This design is a nanobody aimed at a bacterial chorismate mutase, an enzyme of aromatic amino acid biosynthesis. Every structure here is computed, and every reported effect on binding rests on a computed interface score, not on an experiment. Residues are numbered sequentially along each chain shown.

Target, chorismate mutase: MASLIEVDMRVRGIRGAISAAENTRESILEATRELLQAILDANQITEFDDIVSAVFTTSPDLTACFPAEAARGLGMNEVPLLCASEIAVPNSLPSCIRVLFHVNTTKSQKEIRHIYLGEAARLRPDMTSAQ
Starting nanobody, the first baseline: QVQLQESGGGLVQAGGSLRLSCAASGHTFRIIYMGWFRQAPGKEREFVGAIFMKTGRTSYADSVKDRFTISRDNAKNTVYLEMNNLKPEDTAVYYCAALAVEDSGNKYYSGEYYWGQGTQVTVSS

Modelled complex:
């Protein structure tokens, strides 16, 4: 019998960002939920058990709630989540929610789709063709 | 592969209105997020507005808020940009962009960002 395993799971990072409309609980949670749904769909993540962890940041002007609450609202109840404030670099994008997922997946590094929505699209390095 | 086709660009006088369309076509796919970016000569491409196809929720850049409206037709995988009270600074190439999930005939989906070729909008004084 040849090898039983042809496909290996590996840990990959997935980055995402979105802008919130304003510094309110409702706006932050709505924007975060939409970002998370887009990340899950684009990367075919169907099992929350495959999510190792997620780290969220907000730009300093977003303080009304923890964006990780949106992940709990989607059912990520056993996923370790952390929220932090982003470094306040002058002229950086305001009203911005960022996330870094770590996931177990069979996808290669190049198959991972990092998701930058709305105003946050300008944060995408030229790693993928946008033109 | 998903392809995006913009239409509706042209020349319009300041204060006028214009409606852009973007239709997505291709093999089996689902559009999650669809919207508009624009690029004026010598400037970087900037976000204009977008819509989440399932919920219809929209967001807009501050510079176009209250003047531009995005709507969708899920049955046609089409997004519209209604531009009102146009100003010379709205002159740009307008690009449609979409986040889509394709079923390429194997068991794995891949989410892809897709861009249209752009349509020119020119607003004269």
């Amino acid at each position: 019998m040849a090898s039983l395993i042809e496909v290996d799971m590996r840990v990959r990072g997935i980055r995402g960002a979105i802008s919130a409309a304003e510094n309110t609980r409702e706006s932050i949670l709505e924007a975060t939920r939409e970002l998370l749904q887009a990340i899950l769909d684009a990367n075919q993540i169907t099992e929350f058990d495959d999510i190792v962890s997620a780290v969220f940041t907000t730009s300093p002007d977003l303080t009304a709630c923890f964006p990780a609450e949106a992940a709990r609202g989607l059912g990520m109840n056993e996923v370790p989540l952390l929220c932090a404030s982003e470094i306040a670099v002058p002229n950086s994008l305001p009203s911005c929610i960022r996330v870094l997922f770590h996931v177990n997946t069979t996808k290669s590094q190049k198959e991972i789709r990092h998701i930058y929505l709305g105003e946050a699209a300008r944060l995408r390095p030229d790693m993928t063709s946008a033109q | 592969q998903v392809q995006l086709q913009e239409s509706g660009g042209g020349l319009v006088q300041a204060g006028g209105s214009l409606r852009l369309s973007c239709a997505a076509s291709g093999h089996t796919f689902r559009i999650i997020y669809m919207g508009w970016f624009r690029q004026a000569p010598g400037k970087e491409r900037e976000f204009v507005g977008a819509i989440f196809m399932k919920t219809g929720r929209t967001s807009y850049a501050d510079s176009v808020k209250d003047r531009f409206t995005i709507s969708r037709d899920n049955a046609k995988n089409t997004v519209y940009l209604e531009m009102n009270n146009l100003k010379p600074e709205d002159t740009a190439v307008y690009y449609c962009a979409a986040l889509a999930v394709e079923d390429s005939g194997n068991k794995y989906y891949s989410g892809e960002y897709y861009w249209g070729q752009g349509t020119q909008v020119t607003v004269s004084s």

The nanobody sits across target helix residues E30 to A42, the strand I115 to L117, and nearby loops. From CDR1, R30 forms a salt bridge with the target's D41, I32 packs against A38 and D41, and Y33 packs on L117 while its side chain hydrogen-bonds to the backbone of G118. From CDR2, F52 lies on E34 and L117, and R57 forms salt bridges with E30 and E34. In CDR3, L99 and Y113 pack on I115, Y113 also hydrogen-bonds to the backbone of Y116, Y109 packs on Q44, and G111 pairs backbone to backbone with A42 and reaches R113 through its own backbone. Framework residues F37 and F47 cover A121, G118 and E119.

Variant 1: Y33D

Q: Binder Y33, in CDR1, becomes aspartate. What does the substitution do?

A: It is expected to hurt binding badly, so the baseline stays. Y33 had packed on the target's L117 and hydrogen-bonded to the backbone of G118. With D33 the model no longer settles on a reliable pose. A likely reason is that a small, charged side chain cannot replace an aromatic ring against leucine.

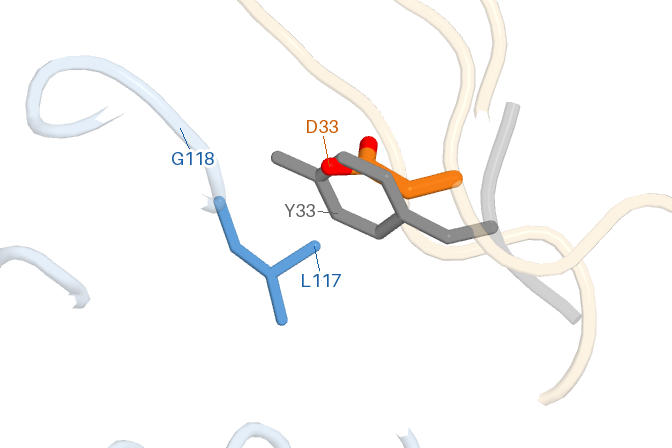
Y33D beside target residues L117 and G118, with the old side chain in gray, the new one in orange and the target in blue. Only one of the repeated predictions is pictured each time, with dashes for its possible hydrogen bonds; some don't hold up in repeat predictions, and the text doesn't count them.

Variant 2: F52L/Y109S

Q: What happens when F52 in CDR2 becomes leucine and Y109 in CDR3 becomes serine?

A: The pair ranks lower, and the baseline is kept. L52 still packs on the target's E34 but trades L117 for A38. S109 loses the packing on Q44 and only grazes E111 and R113, and the whole pose shifts. Both substitutions shrink an aromatic residue, which may cost contact area, but the pair cannot show which matters more.

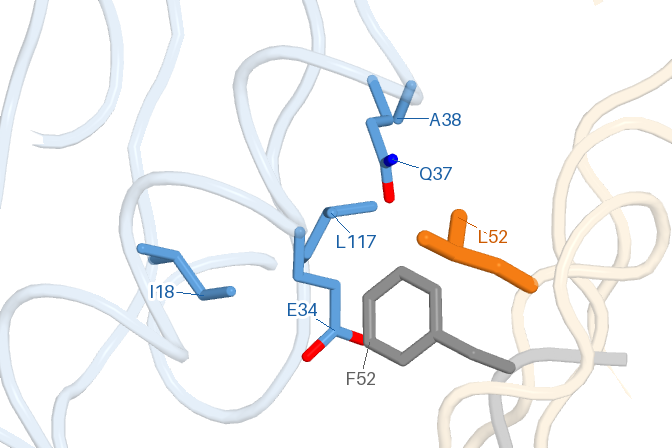
F52L, drawn with target residues I18, E34, Q37, A38 and L117.

Variant 3: Y113F

Q: Y113, in CDR3, loses only its hydroxyl group. Does that matter?

A: Predicted affinity is higher, and Y113F joins the baseline. The contacts do not explain it: Y113 had packed on the target's I115 and hydrogen-bonded to the backbone of Y116, whereas F113 makes only slight contact with Y116. Perhaps the hydroxyl cost more to bury than its hydrogen bond returned.

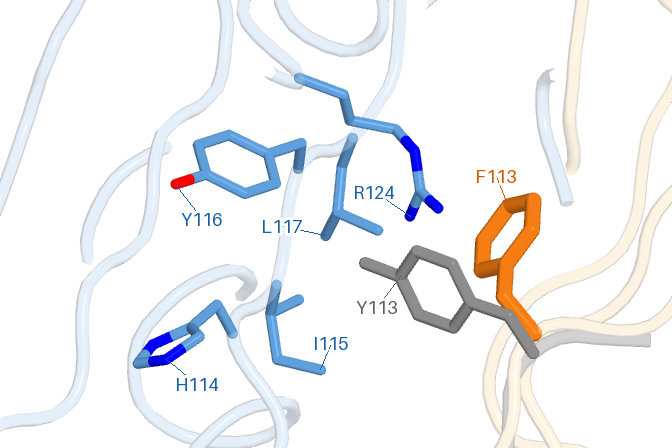
Y113F, shown with target residues H114, I115, Y116, L117 and R124.

Variant 4: Y33L/Y109M

Q: Two tyrosines, Y33 in CDR1 and Y109 in CDR3, become leucine and methionine. How does the pair fare?

A: It is far inferior by the score, and the baseline holds. Y33 had contacted the target's L117 and G118, while Y109 packed on Q44 and used its backbone to hydrogen-bond with Q44 and K107. No dependable pose remains for either new residue. L33 is greasy but cannot make the tyrosine's side-chain hydrogen bond, a plausible part of the loss; the share due to M109 is unknown.

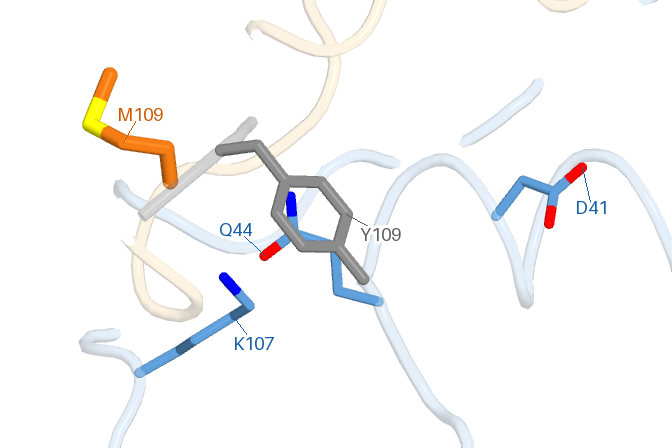
Y109M, shown with target residues D41, Q44 and K107.

Variant 5: Y109R

Q: Now Y109 alone changes, to arginine. Is predicted affinity higher or lower?

A: Higher, and R109 enters the baseline. Yet the listed contacts thin out: the backbone hydrogen bond to the target's Q44 survives, while the one to K107 and the packing on Q44 disappear. The contacts therefore leave the gain unexplained.

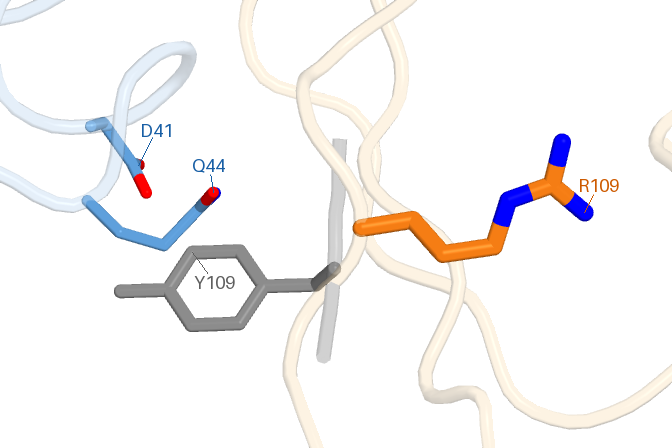
Y109R, shown with target residues D41 and Q44.

Variant 6: F113W

Q: F113, the phenylalanine now in CDR3, becomes tryptophan. Does a larger ring change the ranking?

A: Hardly at all; the two rank about level, and the baseline keeps F113. The phenylalanine packs on the target's R124, the tryptophan on L117 instead, and binder residue E112 loses its packing on R113. One contact gained for others lost may explain the near tie.

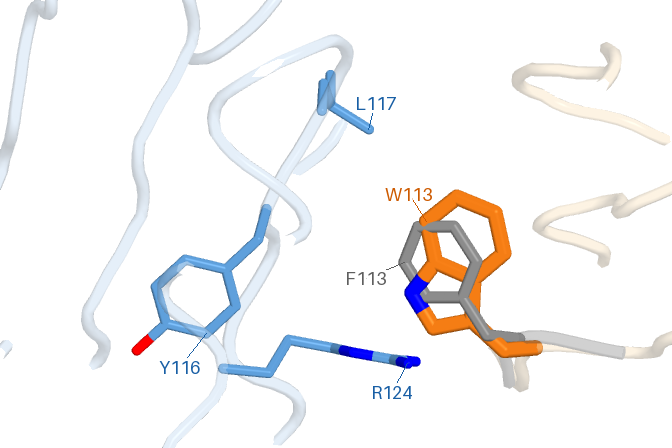
F113W, shown with target residues Y116, L117 and R124.

Variant 7: Y33R

Q: What if Y33 in CDR1 becomes arginine, a long side chain with a positive charge?

A: The predicted effect is strongly negative, and the baseline is unchanged. The tyrosine's packing on L117 and its bond to the backbone of G118 have no reliable successor, because the pose is no longer trustworthy. Length alone does not seem to suffice; the charge probably sits poorly against leucine.

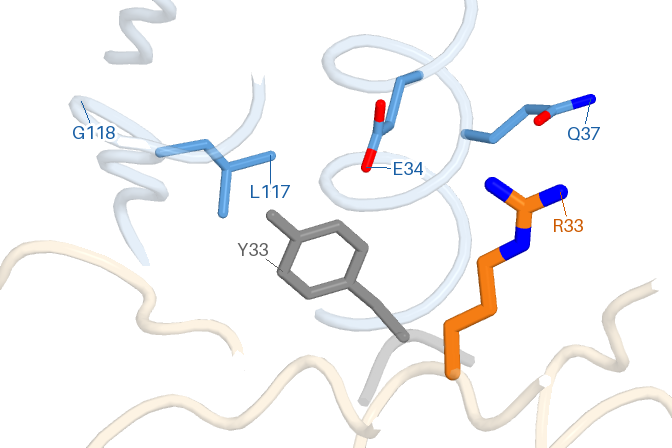
Y33R, shown with target residues E34, Q37, L117 and G118.

Variant 8: R57D

Q: R57, in CDR2, has its charge reversed to aspartate. What follows?

A: Predicted affinity is much lower, so R57 stays in the baseline. The arginine packs on the target's E30 and E34 and forms salt bridges with both. D57 yields no pose worth trusting, as might be expected when a negative charge is set before two glutamates.

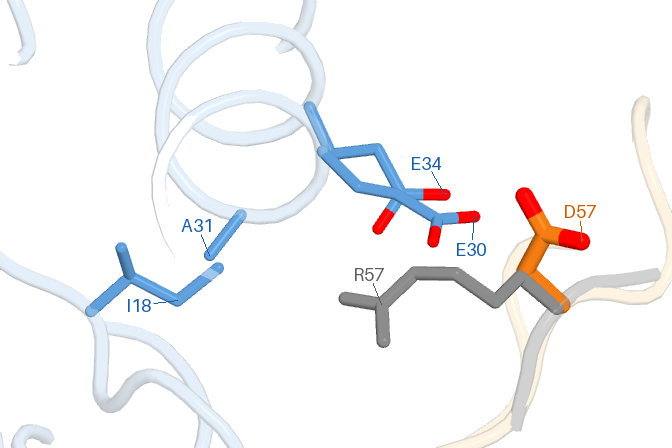
R57D laid onto the earlier design's pose, with target residues I18, E30, A31 and E34.

Variant 9: T55S

Q: T55, in CDR2, loses a methyl group on becoming serine. Is there an effect?

A: Nothing appreciable; the variant ranks level with the baseline, which keeps T55. The threonine only brushes the target's E34, while S55 hydrogen-bonds to it. That extra bond brings no predicted gain, perhaps because it lies at the margin of the interface.

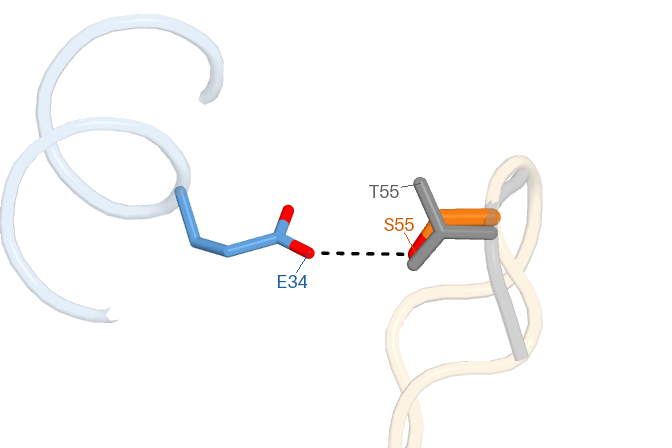
T55S, shown with target residue E34.

Variant 10: Y108W

Q: Y108, in CDR3, is exchanged for tryptophan. Does one aromatic outdo the other?

A: Neither is clearly superior by the score, and Y108 remains in the baseline. Both residues pack on the target's Q44, which fits the even result. The neighboring S110 gains a backbone hydrogen bond to Q44, without visible benefit.

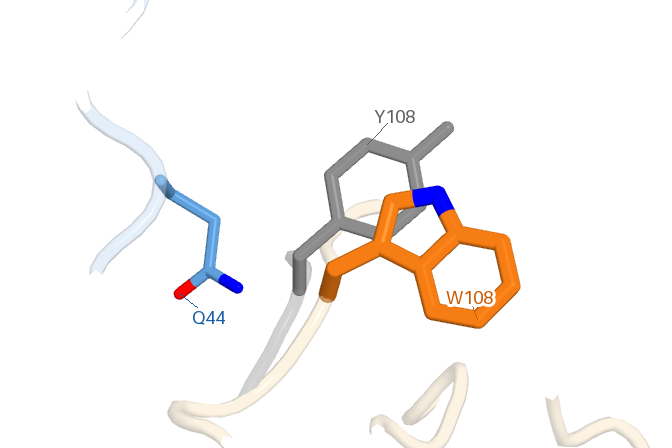
Y108W, shown with target residue Q44.

Variant 11: F52R

Q: F52, in CDR2, becomes arginine. Could a positive charge near the target's acidic helix residues pay off?

A: No, it is expected to hurt severely, and F52 is retained. The phenylalanine packs on both E34 and L117 of the target; with R52 the predicted pose falls apart. Any attraction to E34 apparently does not make up for losing a nonpolar ring beside L117.

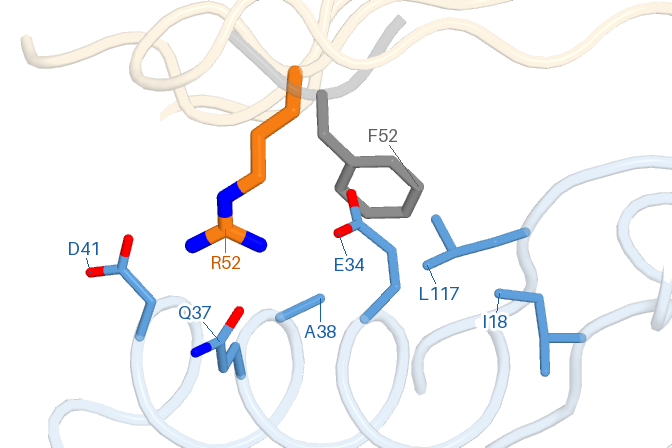
F52R, shown with target residues I18, E34, Q37, A38, D41 and L117.

Variant 12: G111Q

Q: G111, in CDR3, has no side chain. What happens when glutamine supplies one?

A: The variant ranks far lower, leaving the baseline as it was. Q111 packs on the target's A42 and R113 and keeps its backbone bond to R113, but the backbone pairing with A42 is gone. The pose shifts, and R109 and S110 lose hydrogen bonds to Q44, K107 and E111. The added bulk probably pushes the loop away.

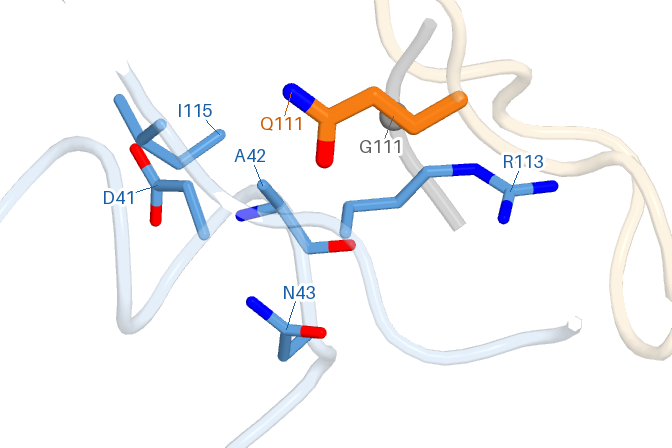
G111Q, shown with target residues D41, A42, N43, R113 and I115.

Variant 13: G111Y

Q: Would an aromatic side chain at position 111 do better against the baseline's glycine?

A: It would not: predicted affinity is again much lower, and G111 stays. Y111 packs on the target's D41, A42 and I115, and F52 gains I18. But the backbone pairing with A42 is lost, I32 leaves A38 and D41, and S110 loses its bond to K107. Once more, size seems to be the problem where the two backbones meet.

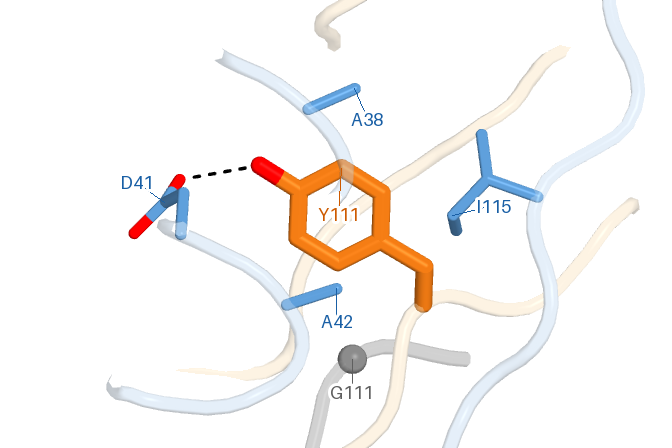
G111Y, shown with target residues A38, D41, A42 and I115.

Variant 14: M53W/Y108E

Q: M53 in CDR2 becomes tryptophan and Y108 in CDR3 becomes glutamate. How does the pair rank?

A: It ranks higher, and both substitutions enter the baseline. The contacts offer no explanation. Neither M53 nor W53 touches the target steadily, and E108 still packs on Q44 but now lies near D41, a like charge that should be mildly unfavorable. The credit cannot be divided between the two.

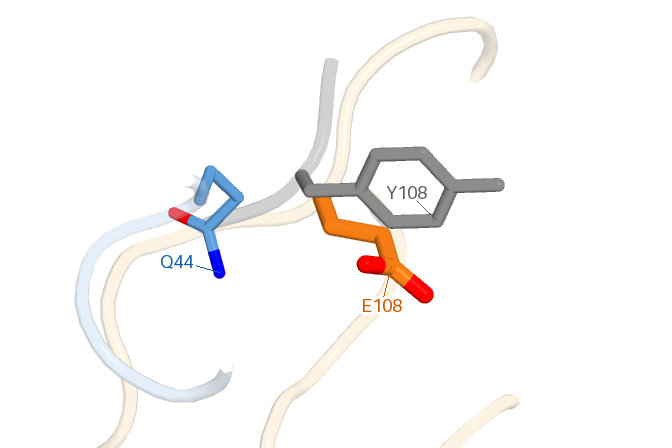
Y108E, shown with target residue Q44.

Variant 15: Y33F/S110T

Q: Y33 in CDR1 gives up its hydroxyl, and S110 in CDR3 gains a methyl group. What is the result?

A: A large predicted loss, so the baseline stands. F33 still packs on the target's L117 but cannot hydrogen-bond to the backbone of G118. T110 keeps the serine's bonds to K107 and the backbone of E111 and adds packing on E111 and R113. The missing hydroxyl at 33 is the likelier cause, though the pair does not prove it.

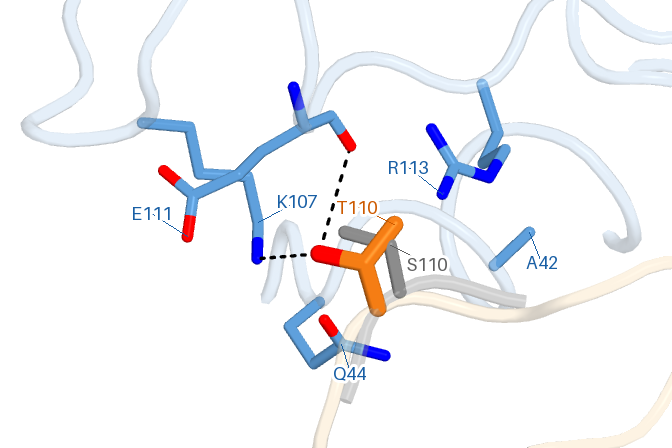
S110T, shown with target residues A42, Q44, K107, E111 and R113.

Variant 16: Y33H/R57E

Q: Y33 in CDR1 becomes histidine while R57 in CDR2 becomes glutamate. Is the pair superior or inferior by the score?

A: Far inferior, and neither is adopted. The pose is unreliable at both positions. R57 does lie near a like charge, the target's R33, but its salt bridges with E30 and E34 appear to outweigh that, and E57 would face them with the wrong charge. What histidine contributes cannot be separated.

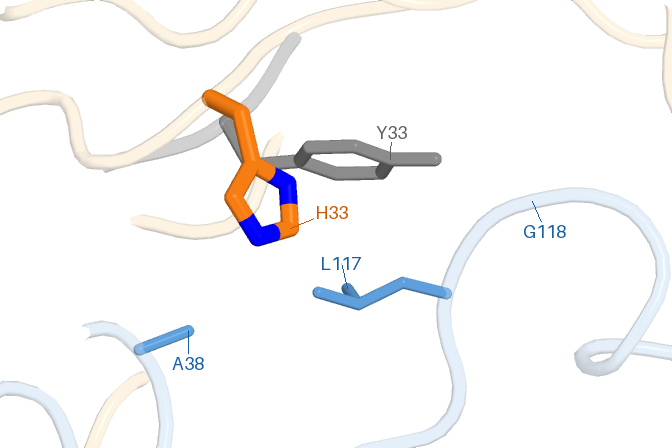
Y33H laid onto the earlier design's pose, with target residues A38, L117 and G118.

Variant 17: R30G/F52L

Q: R30 in CDR1 is cut back to glycine, and F52 in CDR2 becomes leucine. Can the interface compensate?

A: Not by the prediction, which puts the pair far below the baseline. G30 loses the salt bridge with the target's D41; binder residue K54 forms one in its place, and E108 moves away from that aspartate. L52 keeps E34 but loses L117. The smaller side chain at 52 may leave a gap, though the two losses are not separable.

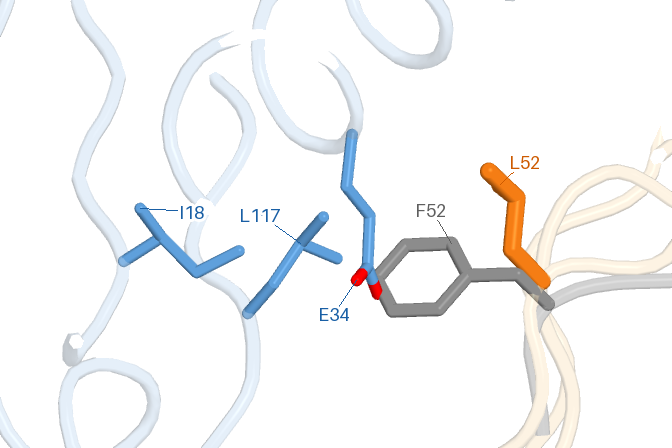
F52L, shown with target residues I18, E34 and L117.

Variant 18: I32K

Q: I32, in CDR1, becomes lysine. Does a positive charge help beside the target's D41?

A: It is expected to hurt greatly, and I32 remains. The isoleucine packs on A38, D41 and A42; K32 leaves no pose to rely on. Placing a charge against the two alanines is the probable cost.

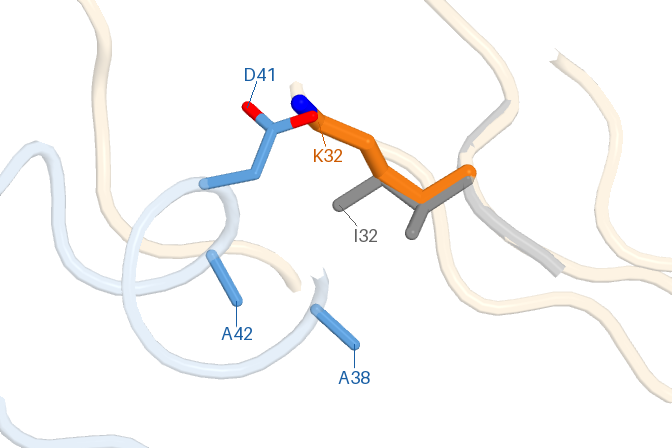
I32K laid onto the earlier design's pose, with target residues A38, D41 and A42.

The best design overall is therefore the baseline that carries Y113F, Y109R and M53W/Y108E. It ranks far higher than the start, with a confidently predicted interface.

Final nanobody: QVQLQESGGGLVQAGGSLRLSCAASGHTFRIIYMGWFRQAPGKEREFVGAIFWKTGRTSYADSVKDRFTISRDNAKNTVYLEMNNLKPEDTAVYYCAALAVEDSGNKERSGEFYWGQGTQVTVSS

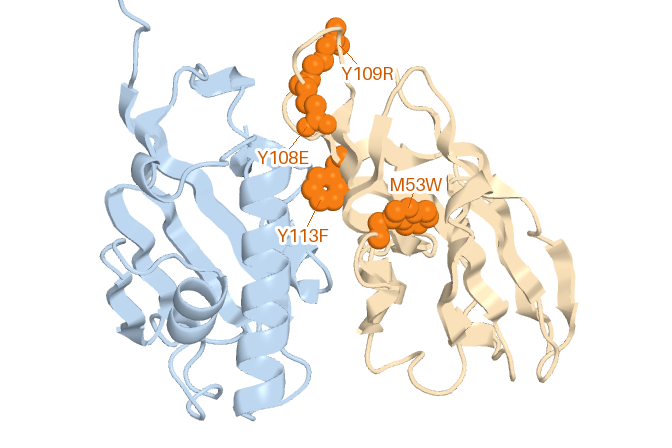
The whole final complex, target in pale blue and binder in pale orange, with the side chains that differ from the start as orange spheres.

What this target wants from a binder

The predictions favor a nonpolar core edged with charge. At 33 they favor tyrosine, which pairs a ring for L117 with a hydroxyl for the backbone of G118. Aspartate and arginine fail there alone; leucine, phenylalanine and histidine fail only in pairs, so their own cost is less certain. At 32, isoleucine suits the alanines and lysine does not. At 52, phenylalanine is favored: arginine fails alone, and leucine sits in two losing pairs.

At 57, a positive charge should face E30 and E34; aspartate fails alone and glutamate in a pair. R30 probably helps through D41, but its removal was only tried alongside F52L. At 111, glycine is strongly favored, since both larger residues break the backbone pairing with A42.

Elsewhere there is more freedom. Position 113 favors phenylalanine over tyrosine and tolerates tryptophan. Position 109 favors arginine over tyrosine, for reasons the contacts do not show. Serine matches threonine at 55, and tryptophan matches tyrosine at 108. Glutamate at 108 came in with W53, so its own value remains open.

Above all, avoid charge against L117 and the helix alanines, negative charge facing E30 and E34, and bulk at 111.